Designing a minibinder against a HigA antidote protein

A tyrosine on one of the target's helices stands out at this site, offering both a ring to lean on and a hydroxyl for hydrogen bonding. The target is a HigA family addiction module antidote protein from Gammaproteobacteria, and the binder is a helical minibinder of 72 residues. All structures and binding outcomes here are computed predictions, not measurements.

Target sequence: MACMHPGKVLLQQYLAPLKLSQNKLARAIKVPPRRINEIVHAKRAVTADTATRLAIYFGGSATYWMHLQAEYDIEKVRKTITIQLSTIPSPLHATPELIDDGKKLPHPTPTNNIKNRIMR

Starting binder: HPLSEEEKKREYLRLMREFQRLFPRLYFRLSPEEFRRLDERTQRAIEENEGDPRRGMREALREAREAERASQ

Here is the predicted structure of the unmutated complex.
């Protein structure tokens, strides 16, 4: 499942249900219609400026739009450079040299669970 | 008496704002797999109710609230 571009969200979850045209939205939030058209067709990223304008007009938060854009961008990177990413070592427990001398310590199980430490 | 078109749009936006406040926070609380499944379920609810967007959004919001409760 690919993450949806924020422009597809704008089209499918805002413009269509509210029967709002791209031109009418552009006038309401005071941007050129080309900006809205390019966002809807996934040719332009939603910036903080656009996210703020959308949040003012529709309600909600600019952070929501920035989150959608960030997830789309990250997924695009994963799909584009998967082989290069697979060469990046794990930071903590990929392979210390265990140790080596043959009969050494067992390889420790990674215990650094960042989600558990950052949950606040 | 029935809702006007403007009242329907205002209700839709209210539901959408509630969903949009909750849904991104669940990215942080759920595992990546759990979040992806929730995303698929909420998207399906919206798509299956294209003719009644308020119903679709109510269902998507219910799914997100249930996932939030299960993650606590």
């Amino acid at each position: 499942m690919a993450c949806m571009h924020p422009g597809k969200v704008l089209l499918q979850q805002y413009l269509a249900p509210l029967k709002l045209s791209q031109n009418k939205l552009a006038r309401a939030i005071k941007v050129p219609p080309r900006r809205i058209n390019e966002i809807v067709h996934a040719k332009r990223a939603v910036t903080a400026d656009t996210a703020t304008r959308l949040a003012i007009y529709f309600g909600g938060s600019a952070t929501y739009w920035m989150h959608l854009q960030a997830e789309y961008d990250i997924e695009k990177v994963r799909k584009t450079i998967t082989i290069q990413l697979s060469t990046i070592p794990s930071p903590l427990h990929a392979t210390p040299e265990l140790i080596d001398d043959g009969k050494k310590l067992p390889h420790p199980t990674p215990t650094n669970n960042i989600k558990n430490r950052i949950m606040r | 008496h029935p809702l006007s078109e403007e009242e329907k749009k205002r209700e839709y936006l209210r539901l959408m704002r509630e969903f949009q406040r909750l849904f991104p926070r669940l990215y942080f609380r759920l595992s990546p797999e759990e979040f992806r499944r929730l995303d698929e379920r909420t998207q399906r609810a919206i798509e299956e109710n294209e003719g009644d967007p308020r119903r679709g959004m109510r269902e998507a919001l219910r799914e997100a609230r249930e996932a939030e409760r299960a993650s606590q």

That tyrosine is the target's Tyr64. Each design makes substitutions in the baseline, the best binder so far, and is compared with it.

1. Is L13I/Y27T likely to make the binder stickier? No, it is likely less sticky. In the starting binder, Leu13 rests against the target's Leu18 and Phe58, while Tyr27 lies against the target's His67 and hydrogen-bonds to its Glu71. The variant cannot be placed reliably, so neither substitution can be singled out, and both are dropped.

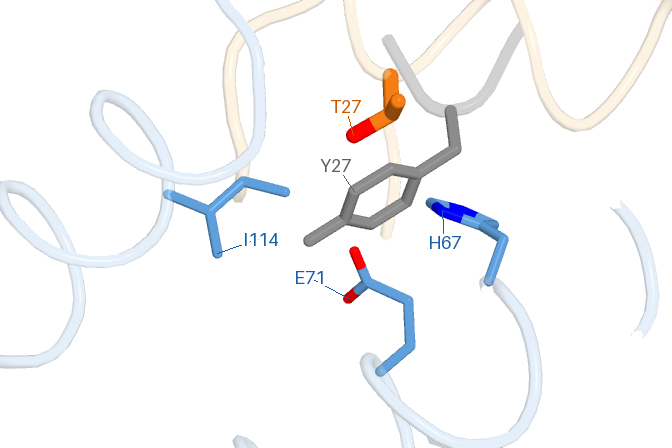
Y27T near the target's His67 and Glu71, with the old side chain gray, the new one orange and target residues blue. Here and below, any dashes link polar atoms that lie close in one sampled model; only those that persist from model to model count as bonds in the text.

2. Is M16R/F35Y a favourable change for binding? Yes, it is predicted to be favourable. On the binder's first helix, Met16 only rests against the target's Gln13 and Tyr14, whereas Arg16 hydrogen-bonds to both and to Tyr64. On the second helix, the new Tyr35 bonds to the target's His67. The binder shifts, and its Gln20 gains a bond to the backbone of the target's Ser61. These polar links probably help, though the substitutions share the credit. This becomes the baseline.

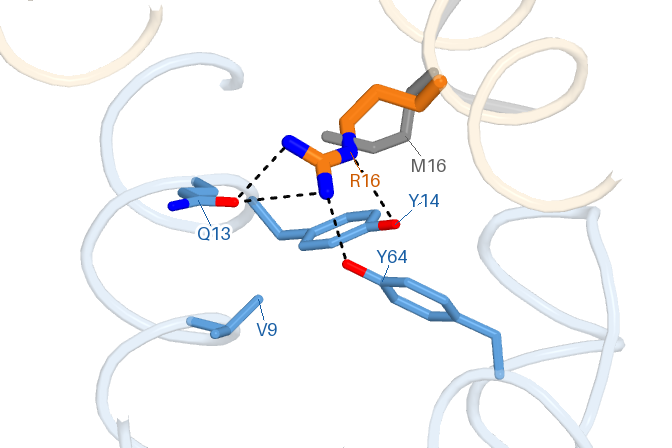
M16R with the target's Val9, Gln13, Tyr14 and Tyr64.

3. Should P24N be considered a gain-of-binding variant? Yes, the predicted gain is large. The binder's Pro24 only grazes the target's Tyr64, while Asn24 settles against it and hydrogen-bonds to the target's Ser61 and His67. Removing proline may also steady the first helix. As the pose shifts, the binder's Tyr27 gains a bond to the target's Glu71, and Tyr35 loses its bond to His67. P24N joins the baseline.

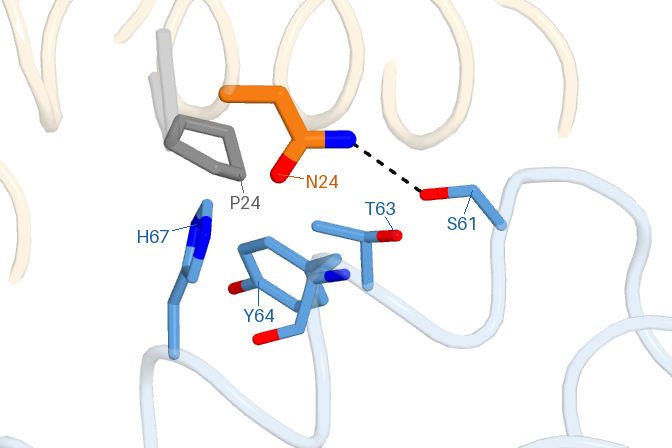
P24N near the target's Ser61, Tyr64 and His67, with the old binder laid onto the new pose.

4. Is the L30D/Q43S variant predicted to bind more strongly? No, it appears to bind far more weakly. Binder position 30, in a loop, makes no lasting target contact either way. The binder's Gln43 lies against the target's Met4 and hydrogen-bonds to its Gln13, but serine scarcely reaches them, and the pose shifts. Lost reach is a plausible cause, although the loop substitution may contribute.

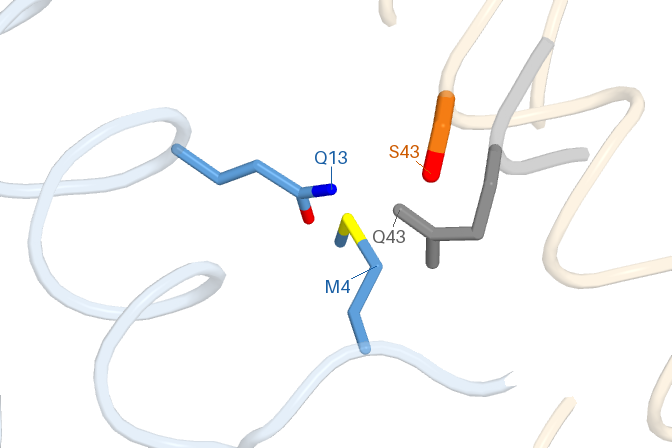
Q43S beside the target's Met4 and Gln13.

5. Would P32I make the binder stickier? No, it is predicted to be less sticky. Pro32, on the binder's second helix, has no steady partner on the target, and isoleucine merely brushes the target's Arg120. These contacts do not explain the loss.

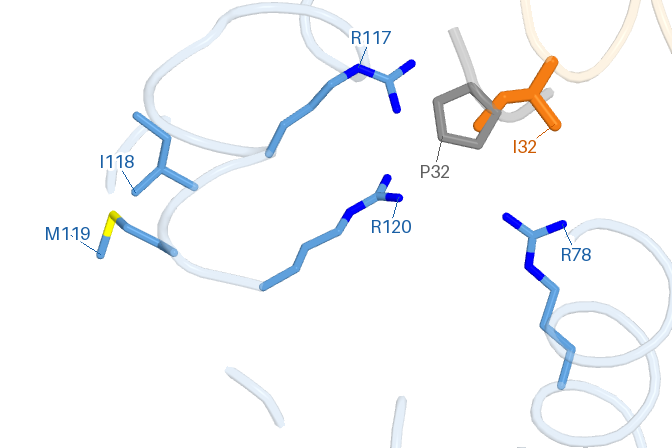
P32I with the target's Arg78, Met119 and Arg120.

6. Could Q20L be a favourable change? No, it is predicted to be highly unfavourable. The binder's Gln20 hydrogen-bonds to the target's Tyr14 and Ser61 backbone while leaning on Tyr64. With leucine, no dependable pose emerges. Its side chain is similar in size but cannot form those bonds, which suggests that the amide matters.

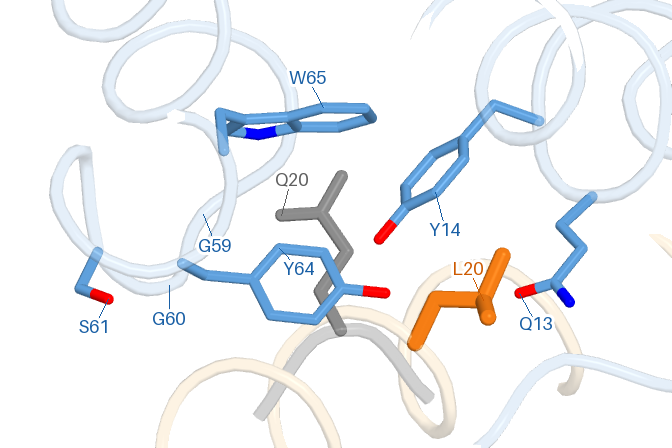
Q20L among the target's Tyr14, Ser61, Tyr64 and Trp65.

7. Does R17Q count as a gain-of-binding variant? No, it loses a great deal of predicted binding. The binder's Arg17 lies across the target's loop at Gly59 and Gly60, whereas glutamine covers only Gly59. Glycines leave the backbone exposed, and the longer, charged side chain may suit that surface better.

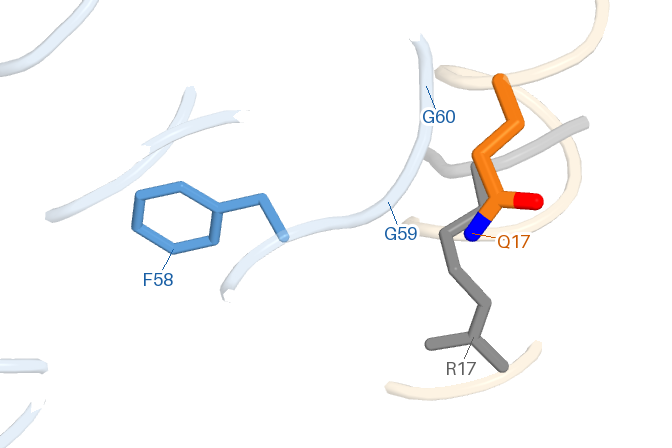
R17Q beside the target's Phe58, Gly59 and Gly60.

8. Is N24W/F28Q predicted to strengthen binding? No, it appears to weaken it. The binder's Trp24 still touches the target's His67, but gives up asparagine's hydrogen bonds and its contact with Tyr64, and the pose shifts. Binder position 28 trades a faint touch on the target's His67 for one on Asn116. The lost bonds seem the likelier cause, though the pair leaves this open.

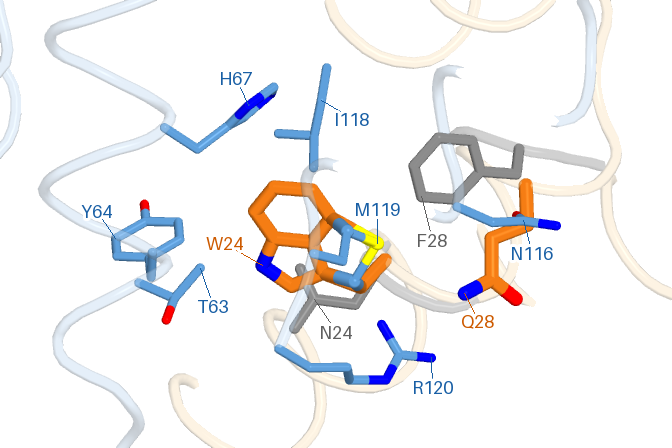
N24W/F28Q near the target's Tyr64, His67 and Asn116, with the old binder laid onto the new pose.

9. Is R29D/D39L likely to give a stickier binder? No, it is likely less sticky. Binder position 29 has no steady target contact before or after. The binder's Asp39 grazes the target's Ala2, while Leu39 nestles against the target's Leu68 and Glu71. However, the binder's Gln43 loses its hydrogen bond to the target's Gln13, which may outweigh the added packing.

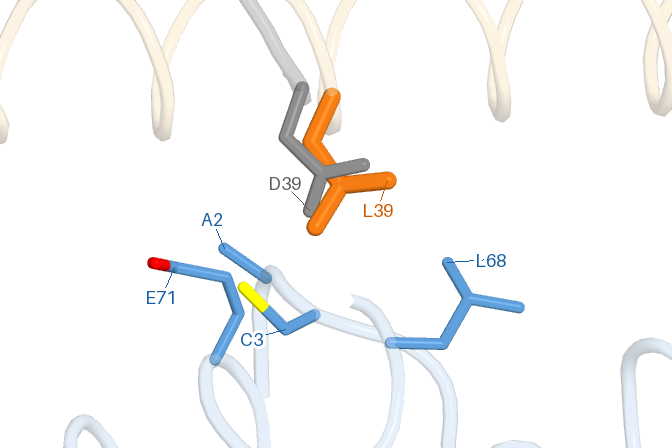
D39L with the target's Ala2, Leu68 and Glu71.

10. Does Y35F favour binding? It is predicted to be neutral. Without its hydroxyl, binder residue 35 loses contact with the target's Glu71, while the binder's Phe23 and Phe28 settle against the target's Tyr64 and His67, respectively. The hydroxyl seems dispensable in this setting, but the baseline keeps Tyr35.

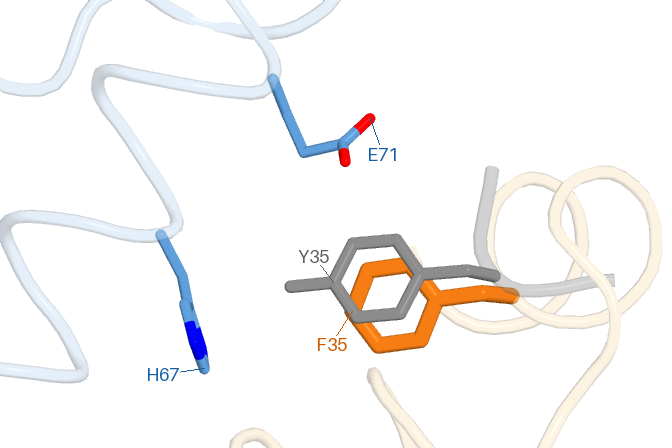
Y35F beside the target's His67 and Glu71.

11. Should E34D be considered a gain-of-binding variant? No, the predicted loss is large. Neither side chain at binder position 34 holds on to the target. Elsewhere, the binder's Asn24 stops packing against the target's His67, but the contacts hardly account for so large an effect.

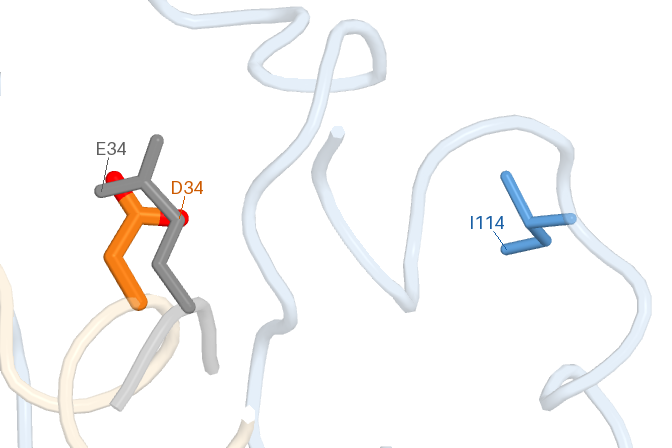
E34D with the target's Ile114.

12. Is the Q20N/N24Y variant predicted to bind more strongly? No, it appears to bind more weakly. The binder takes a different pose, with its Asn20 hydrogen-bonding to the target's Tyr64 and its Tyr24 resting on the same ring. These positions lose their bonds to the target's Tyr14, Ser61 and His67, which probably help hold the baseline's orientation.

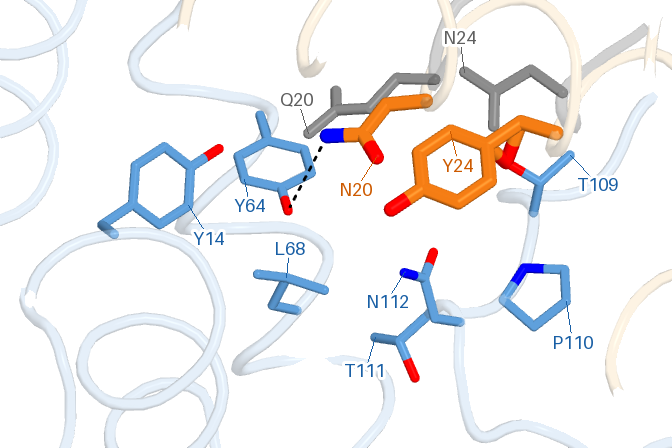
Q20N/N24Y near the target's Tyr14, Tyr64 and Leu68, with the old binder laid onto the new pose.

13. Is R16S likely to make the binder stickier? No, it is predicted to be far less sticky. The binder's Arg16 hydrogen-bonds to the target's Gln13, Tyr14 and Tyr64, and the serine variant finds no convincing placement. Serine is polar too, but presumably too short to span these partners.

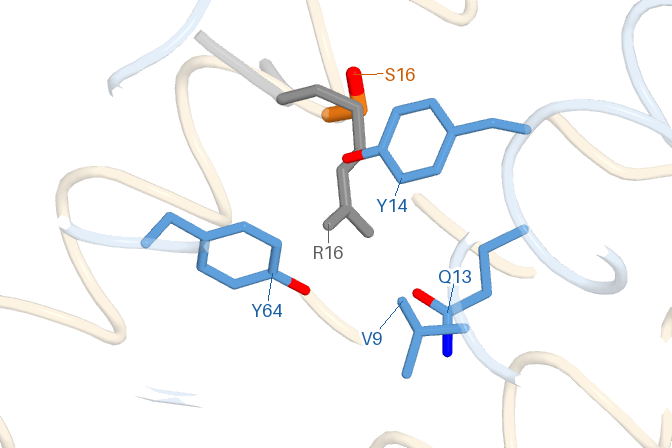
R16S with the target's Val9, Gln13, Tyr14 and Tyr64.

14. Is E47R/L61I a favourable change for binding? Yes, it is predicted to be favourable. Binder positions 47 and 61, on the second and third helices, make no lasting target contact before or after, so contacts do not explain the gain. Altered charge or internal packing might. Both substitutions enter the baseline.

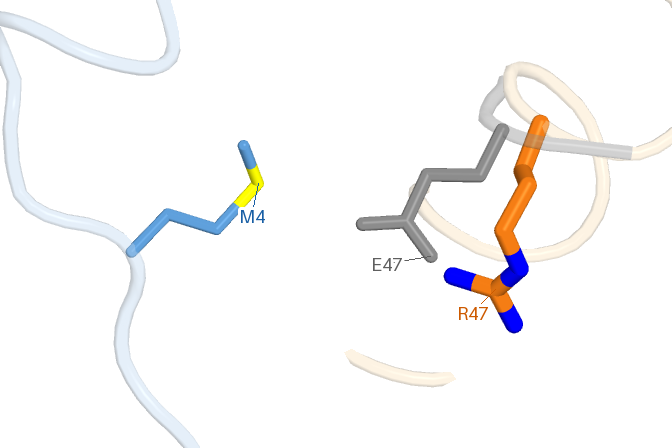
E47R with the target's Met4.

15. Is E63I a gain-of-binding variant? No, predicted binding is about the same. Neither glutamate nor isoleucine engages the target from this spot on the binder's third helix, which fits the neutral result. The baseline keeps Glu63.

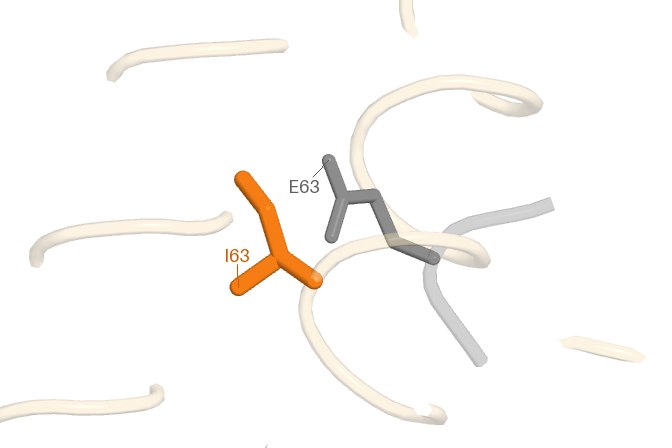
E63I, with no target residue close enough to be drawn.

16. Is Q20M/Q43Y predicted to tighten binding? No, the variant appears to bind far more weakly. In the baseline, Gln20 bonds to the target's Tyr14 and Ser61 backbone, and Gln43 to the target's Gln13. With both amides replaced, no trustworthy pose is found. This echoes Q20L, though either substitution could contribute.

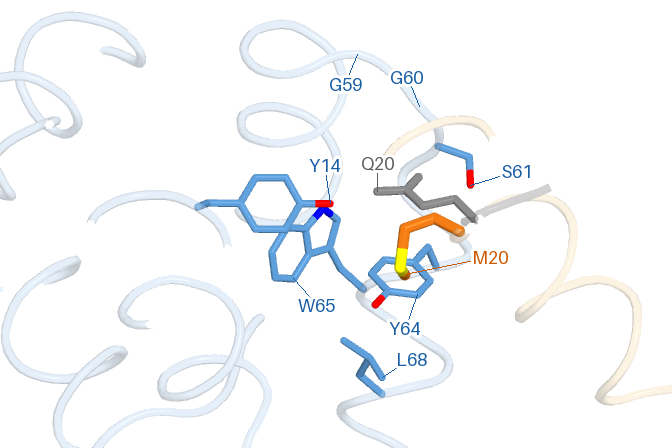
Q20M near the target's Tyr14, Ser61 and Tyr64, with the variant laid onto the earlier pose.

17. Would L13K make the binder stickier? No, it is expected to be much less sticky. The binder's Leu13 sits in a hydrophobic patch formed by the target's Tyr14, Leu18 and Phe58. The lysine variant has no reliable pose, plausibly because burying a charge there is costly.

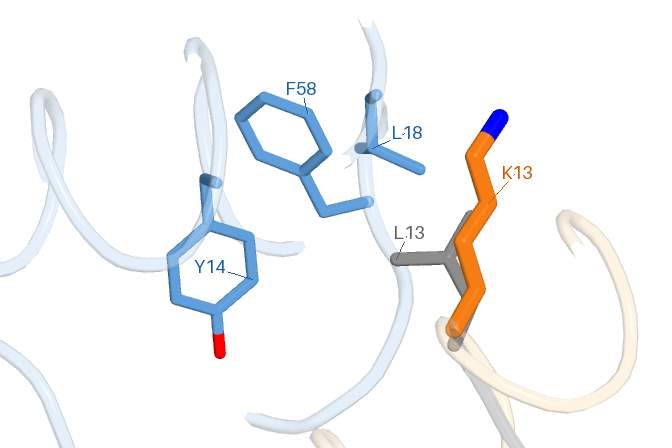
L13K near the target's Tyr14, Leu18 and Phe58, with the variant laid onto the earlier pose.

18. Could Q20N/D39R be a favourable change? No, it is predicted to be unfavourable. The binder's shorter Asn20 keeps the bond to the target's Ser61 backbone but loses the one to Tyr14. Its Arg39 forms a salt bridge with the target's Glu71, where aspartate only skims Ala2. Some packing is gained elsewhere, yet the binder's Lys9 loses its bond to the target's Leu18 backbone, and the binder's Leu13 and Arg17 slip off the target's Tyr14 and Gly60. The salt bridge apparently cannot compensate.

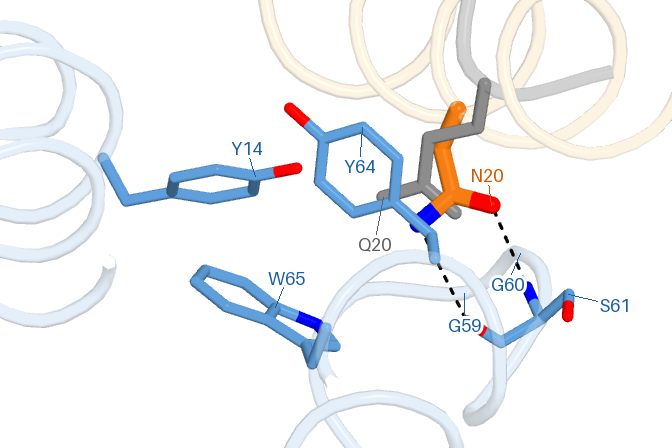
Q20N among the target's Tyr14, Gly60, Ser61 and Tyr64.

The best overall is design 14, which carries M16R/P24N/F35Y/E47R/L61I. It is predicted to bind far better than the starting binder, and its interface is modelled with confidence.

Final binder: HPLSEEEKKREYLRLRREFQRLFNRLYFRLSPEEYRRLDERTQRAIRENEGDPRRGMREAIREAREAERASQ

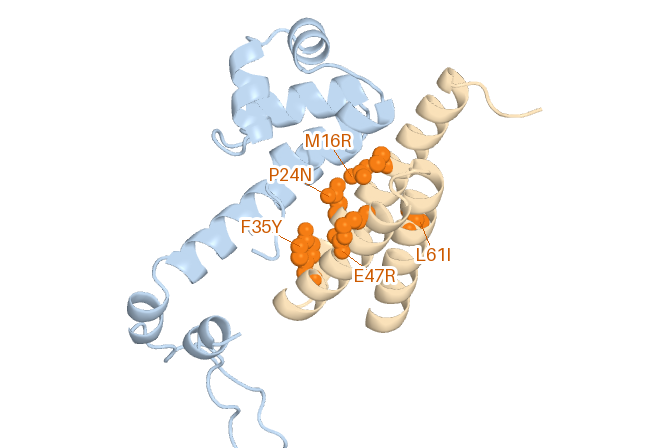
The final complex, with the target pale blue, the binder pale orange and side chains that differ from the start as orange spheres.

What does this target want from a binder? The predictions favour a helix that presents well-spaced hydrogen-bonding groups around the target's Tyr14 and Tyr64. That means a long arginine at binder position 16, a glutamine at 20 to reach the target's Tyr14 and Ser61, and a compact asparagine at 24 for its Ser61 and His67. Alongside these, they favour leucine at 13 for the hydrophobic patch and arginine at 17 over the target's glycine loop.

The binder's Tyr27 bonds to the target's Glu71, and its Gln43 to the target's Gln13. Both look worth keeping, though each is replaced only as part of a pair. The binder's Lys9 and Tyr12 bond to the target's backbone and remain untested.

The predictions disfavour a lysine in the hydrophobic patch, shorter side chains at binder positions 16 and 17, and a hydrophobic one at 20. Paired substitutions also caution against shortening position 20 or putting a bulky aromatic at 24. New contacts do not ensure a predicted gain when existing hydrogen bonds are lost, and even positions with no steady target contact, such as the binder's Pro32 and Glu34, can be costly to change.